Researcher: This site on a type II toxin-antitoxin system RelE/ParE family toxin, from an Anaerolineae bacterium, mixes aromatic side chains with acids and lysines. How can a nanobody cover the rings while accommodating the charges?

Target: MAGYKVVLSKRASKGLARLSPAARRTAEQVIETYLTTTPLTPIPGKTKRLRGKLAYLMQYDLSYGDRLWYWVDQAEHKVYIEYIGPHP

Starting nanobody: QVQLVESGGGSVQAGGSLRLSCAASGSLGDNYTLGWFRQAPGKEREGVAALLVRYDEPYYADSVKGRFTVSLDNAKNTVYLQMNSLKPEDTALYYCAAVDPPTARPLSVSAYDYWGQGTQVTVSA

Modeller: Every structure and binding outcome here comes from computation, not experiment. Numbering is sequential along each chain, rather than by an antibody scheme.

Researcher: In the binder's CDR2, E57 pairs with target K5 and K78, while Y59 hydrogen-bonds to target D73 and Y80. Does E57→G with Y59→W give the toxin a stronger partner?

Modeller: A weaker one is predicted, with no reliable placement. Losing the salt bridges may matter, but the substitutions are not separated. The starting design stays.

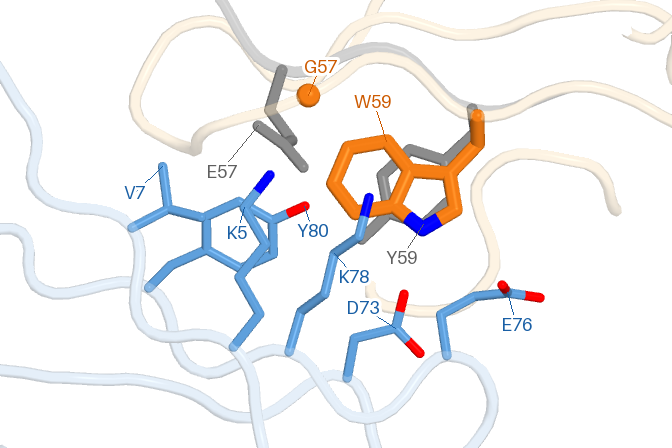
E57→G and Y59→W overlaid on the earlier pose, with old side chains gray, new ones orange, and target K5, D73, K78 and Y80 blue. Throughout, dashed lines are the polar contacts of just the one model drawn; the text counts only contacts that most of the models share.

Researcher: Binder V53, also in CDR2, makes no consistent contact. What is expected of V53→L?

Modeller: Greatly improved predicted binding, making this the best design so far. Leucine makes no consistent contact either, and binder N31 loses its hydrogen bond to target Y56, so contacts do not explain the gain.

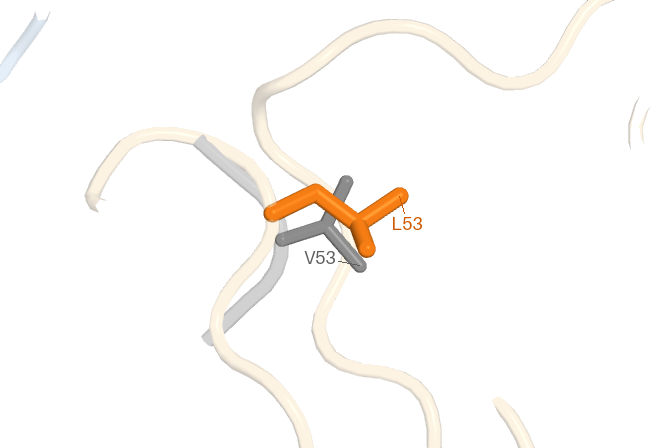
V53→L, with no target residue near enough to draw.

Researcher: Binder Y59 also rests against target E76 and K78. Does Y59→I strengthen or weaken the complex?

Modeller: It weakens the modelled complex and is dropped. Isoleucine touches only E76, probably lacking the ring's reach and certainly its hydroxyl.

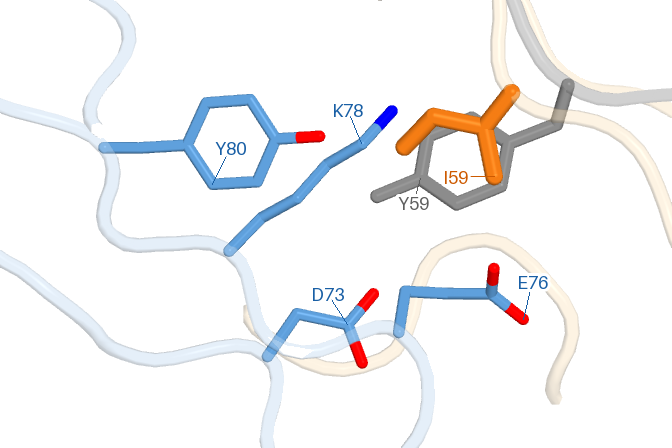
Y59→I beside target D73, E76, K78 and Y80.

Researcher: Binder P106, in CDR3, has no regular target contact. Would P106→R be preferred?

Modeller: Yes, it is predicted to bind better and is kept. Arginine forms a salt bridge with target D73 and a hydrogen bond with Y80, plausibly explaining the gain. Binder Y59 gives up those partners and bonds to target E76.

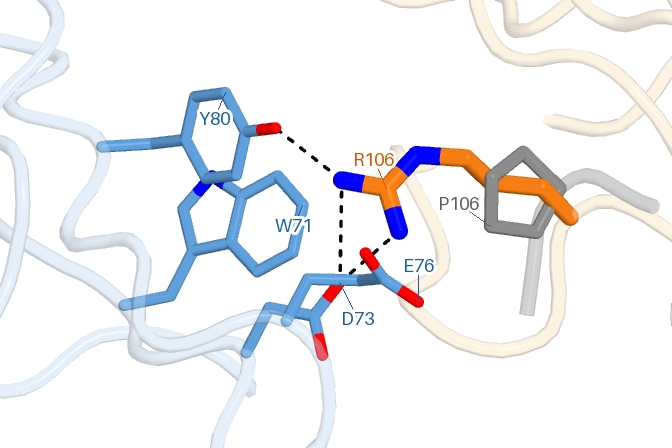
P106→R near target W71, D73 and Y80.

Researcher: Binder Y55, in CDR2, lies along target V7, L8, S9 and Y80 and hydrogen-bonds to W71 and E82. Does Y55→R, with Y59→R beside target E76, make a stronger partner?

Modeller: A much weaker one is predicted, without a dependable pose, so neither is kept. Flexible, charged arginine may suit Y55's largely nonpolar surroundings poorly, though either substitution could be responsible.

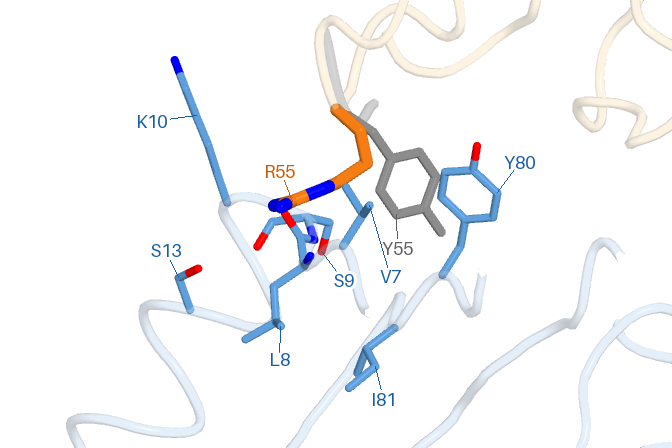
Y55→R overlaid on the earlier pose, near target V7, L8, S9 and Y80.

Researcher: Binder L52, in CDR2, nestles against target W71 and Y80. What is expected of L52→V?

Modeller: Sharply diminished predicted binding, and no trustworthy placement. Shorter valine probably cannot fill the space against those rings. Leucine stays.

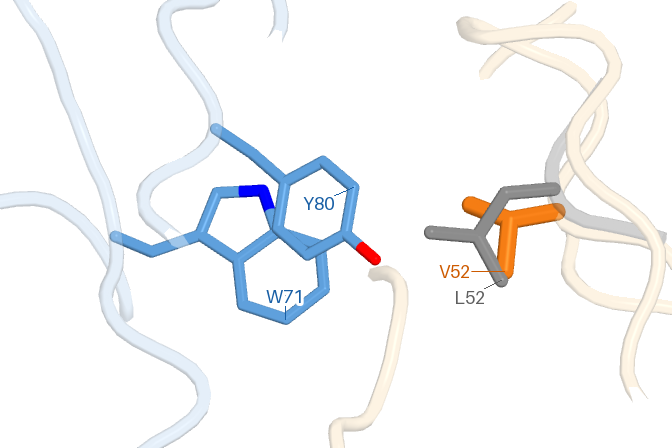
L52→V beside target W71 and Y80.

Researcher: Binder R54 touches target S9 and pairs with E82, while binder Y59 bonds to target E76. Does R54→A with Y59→W strengthen the complex?

Modeller: It strengthens it in the prediction, and both carry forward. A54 makes a backbone-to-backbone hydrogen bond with target K10, and W59 lies against target E76 and K78. Alanine may allow a closer approach, but the credit cannot be divided.

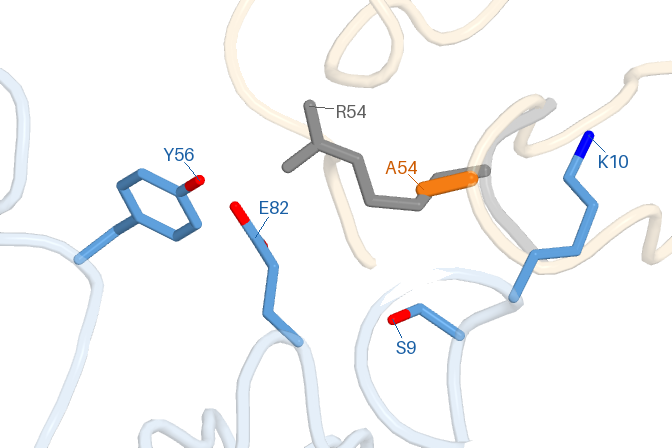
R54→A near target S9, K10 and E82.

Researcher: In the binder's CDR3, V99 has no lasting contact and P101 meets target Y56. Would V99→I with P101→K be preferred?

Modeller: Yes, better binding is predicted, and both join the best design so far. I99 stays off the target, K101 still meets Y56, and binder N31 gains a hydrogen bond to target E82. The loops may settle differently, through either substitution.

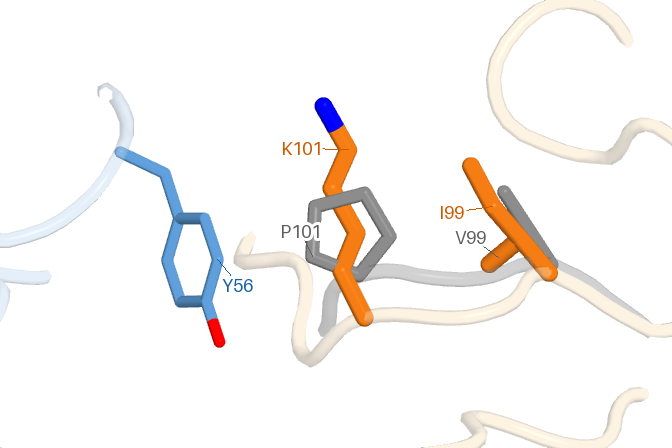
V99→I and P101→K, with target Y56.

Researcher: Binder Y55 now touches target V7, L8, S9, Y80 and I81, and bonds to W71. Does Y55→N make a stronger partner?

Modeller: A far weaker one is predicted, with no convincing pose. Asparagine can hydrogen-bond but is probably too small to span this patch. Tyrosine stays.

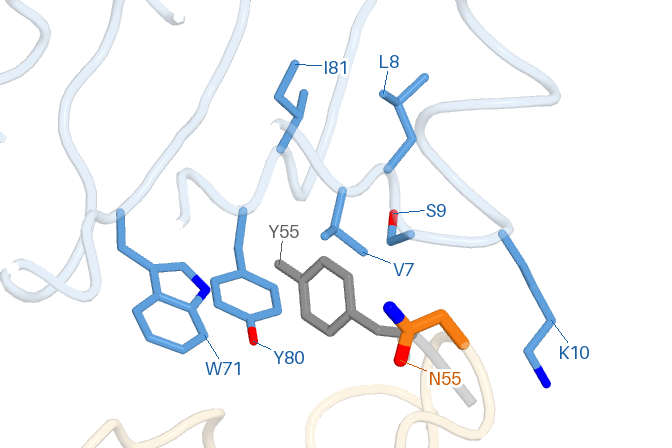
Y55→N overlaid on the earlier pose, near target V7, W71, Y80 and I81.

Researcher: Binder N31, in CDR1, hydrogen-bonds to target E82. What is expected of N31→R?

Modeller: Probably unchanged binding in the prediction, so asparagine remains. Arginine makes a salt bridge with E82 but approaches target R11, and attraction and repulsion may cancel.

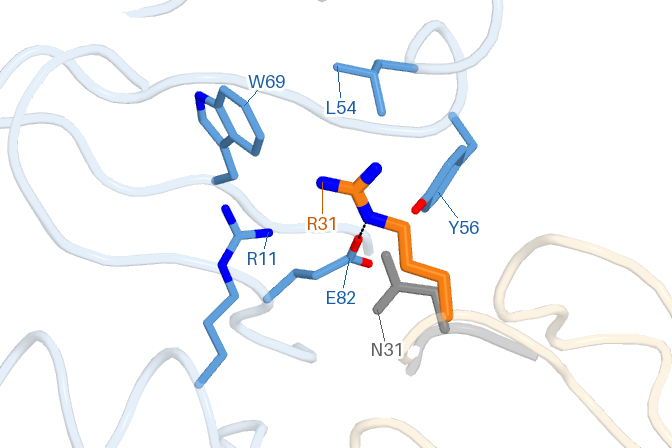
N31→R near target R11 and E82.

Researcher: Binder P102, in CDR3, sits against target Y56 and W71. Does P102→T strengthen or weaken the complex?

Modeller: It greatly weakens the modelled complex and is discarded. Threonine keeps both contacts and hydrogen-bonds to target E82, but binder L52 loses target Y80 and binder Y55 loses target V7. Proline's rigidity may help hold the interface in register.

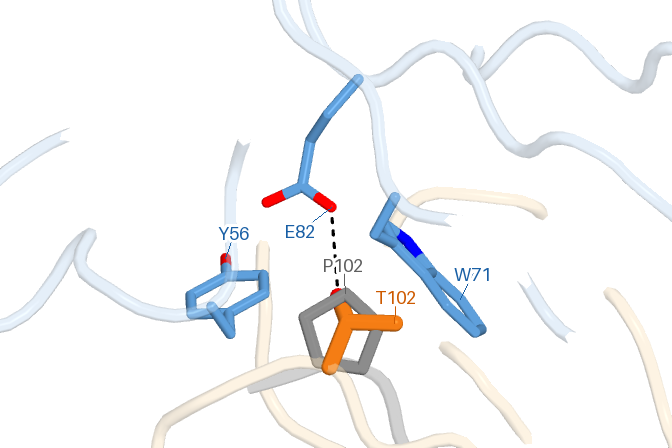
P102→T beside target Y56, W71 and E82.

Researcher: Binder E57 pairs with target K78 and bonds to Y80, while binder T103 grazes target W71. Would E57→W with T103→Y be preferred?

Modeller: No, the best design so far is predicted to bind far better. W57 covers target K5, V7, K78 and Y80 without the salt bridge, Y103 only brushes W71, and binder K101, A104 and R106 each lose a contact. Lost charge pairing or a disturbed CDR3 could be responsible.

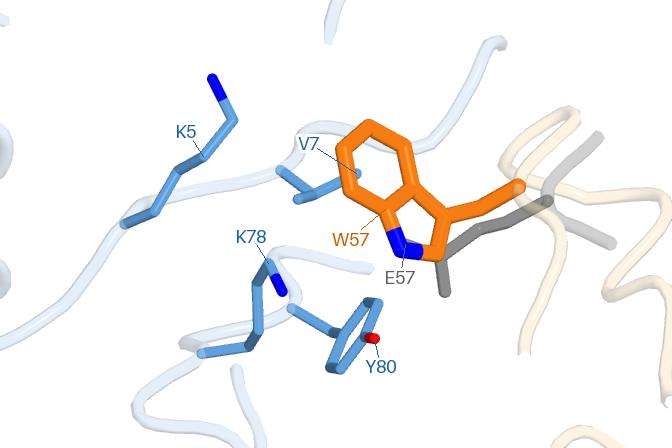
E57→W near target K5, V7, K78 and Y80.

Researcher: Does T103→F alone, at that glancing contact with target W71, make a stronger partner?

Modeller: A much weaker one is predicted, so threonine stays. The ring hardly reaches W71, and binder A104 again loses target D73. Aromatic bulk here may displace the loop.

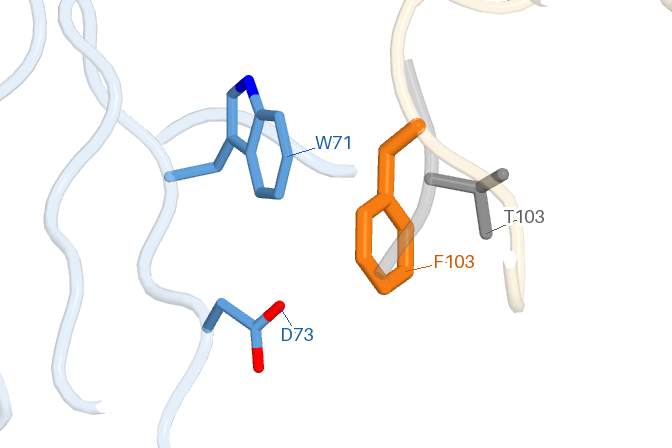
T103→F near target W71 and D73.

Researcher: Binder L52 meets target W71 and Y80, and binder P102 meets target Y56 and W71. What is expected of L52→I with P102→M?

Modeller: Greatly diminished predicted binding, with no credible placement, so both are dropped. Shape may matter beyond hydrophobicity, although neither substitution is isolated.

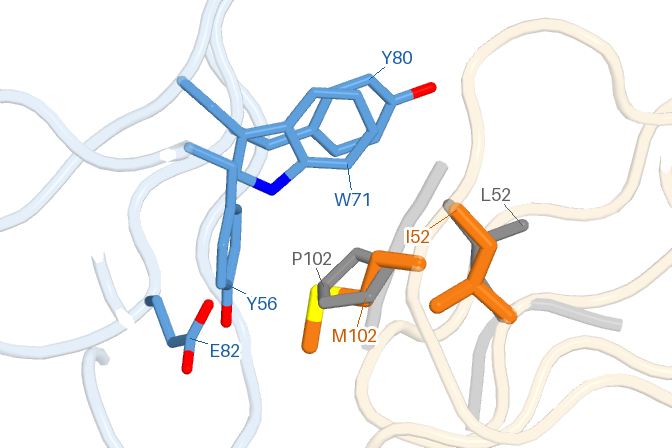
L52→I and P102→M near target Y56, W71 and Y80.

Researcher: Binder A54 bonds through its backbone to target K10. Does A54→F strengthen or weaken the complex?

Modeller: It weakens the modelled complex, so alanine stays. Phenylalanine contacts target S9 and E82, but the backbone bond disappears, as does binder N31's bond to E82. The ring probably obstructs close approach.

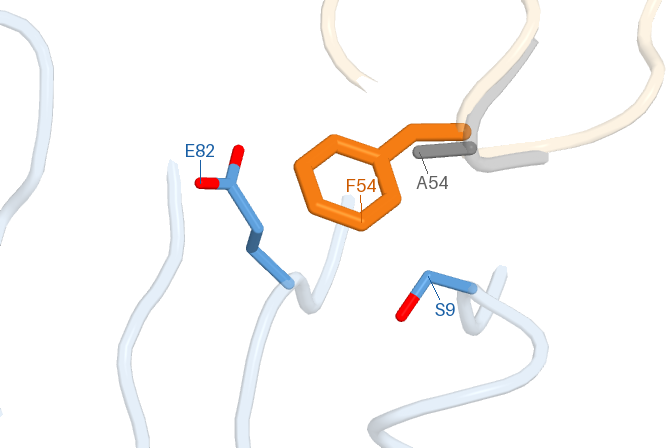
A54→F beside target S9 and E82.

Researcher: Would Y55→L be preferred, where the binder's tyrosine spans target V7 to S9, Y80 and I81?

Modeller: No, the best design so far is predicted to bind much better. The variant finds no reliable pose, suggesting that hydrophobicity cannot replace tyrosine's flat ring and hydroxyl.

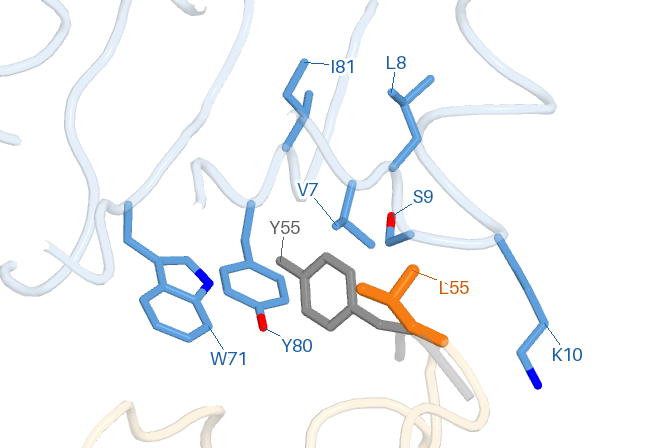
Y55→L overlaid on the earlier pose, near target V7, W71, Y80 and I81.

Researcher: Binder L53 skims target K10, and binder Y55 bonds to target W71. Does L53→P with Y55→F make a stronger partner?

Modeller: A far weaker one is predicted, and neither is kept. F55 retains the packing but loses the W71 bond, P53 makes no consistent contact, and binder N31 loses target E82. The missing hydroxyl or proline's backbone constraint could explain it.

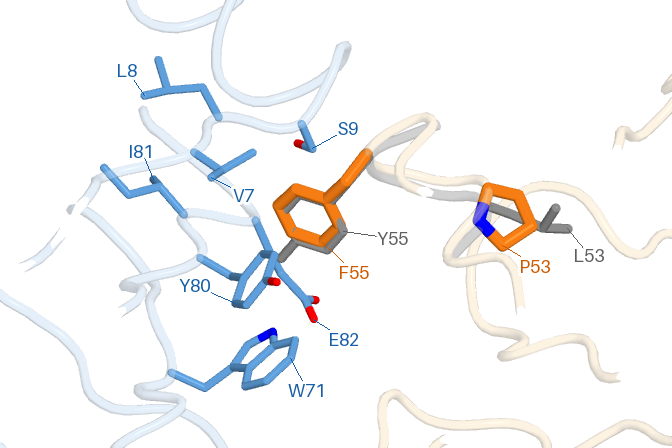
L53→P and Y55→F, with target V7, W71, Y80 and E82.

Researcher: Binder R106 engages target D73 and Y80, and Y55 has its bond to target W71. What is expected of Y55→F with R106→I?

Modeller: Greatly diminished predicted binding, without a dependable pose, so both are dropped. Each removes polar groups that may anchor the complex, and their effects are not separable.

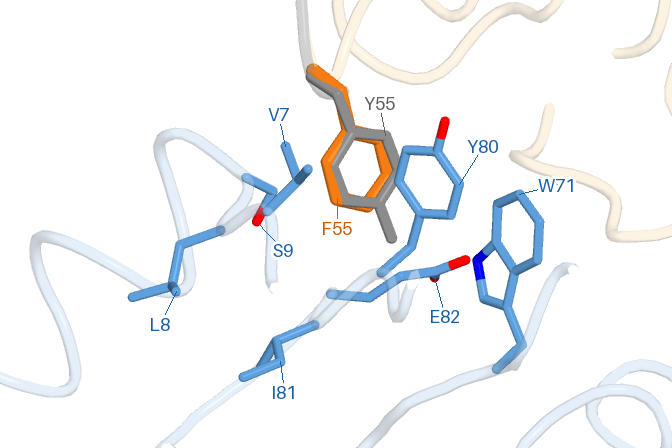
Y55→F near target V7, W71, Y80 and I81.

Researcher: Which design is best overall?

Modeller: The one carrying V53→L, R54→A, Y59→W, V99→I, P101→K and P106→R. It is predicted to bind far better than the start, with a confidently modelled interface.

Final nanobody: QVQLVESGGGSVQAGGSLRLSCAASGSLGDNYTLGWFRQAPGKEREGVAALLLAYDEPWYADSVKGRFTVSLDNAKNTVYLQMNSLKPEDTALYYCAAIDKPTARRLSVSAYDYWGQGTQVTVSA

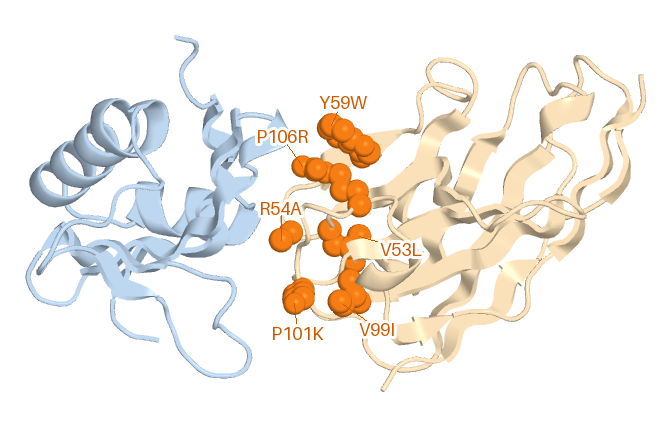
The final complex, with target pale blue, binder pale orange, and side chains that differ from the start as orange spheres.

Researcher: What does this target want from a binder?

Modeller: The predictions favor a closely fitted core: binder L52 against target W71 and Y80, P102 against Y56 and W71, and Y55 along the V7 to S9 stretch, bonding to W71. Around it they favor complementary charges, with binder E57 facing target K78 and R106 facing target D73.

In the binder, they also favor a small residue at 54, an aromatic at 59 and leucine at 53. I99 and K101 are supported only as a pair. They disfavor shrinking L52, replacing Y55 or P102, and adding rings at 54 or 103. An extra hydrogen bond or salt bridge does not guarantee better predicted binding when neighboring contacts suffer or a like charge sits nearby.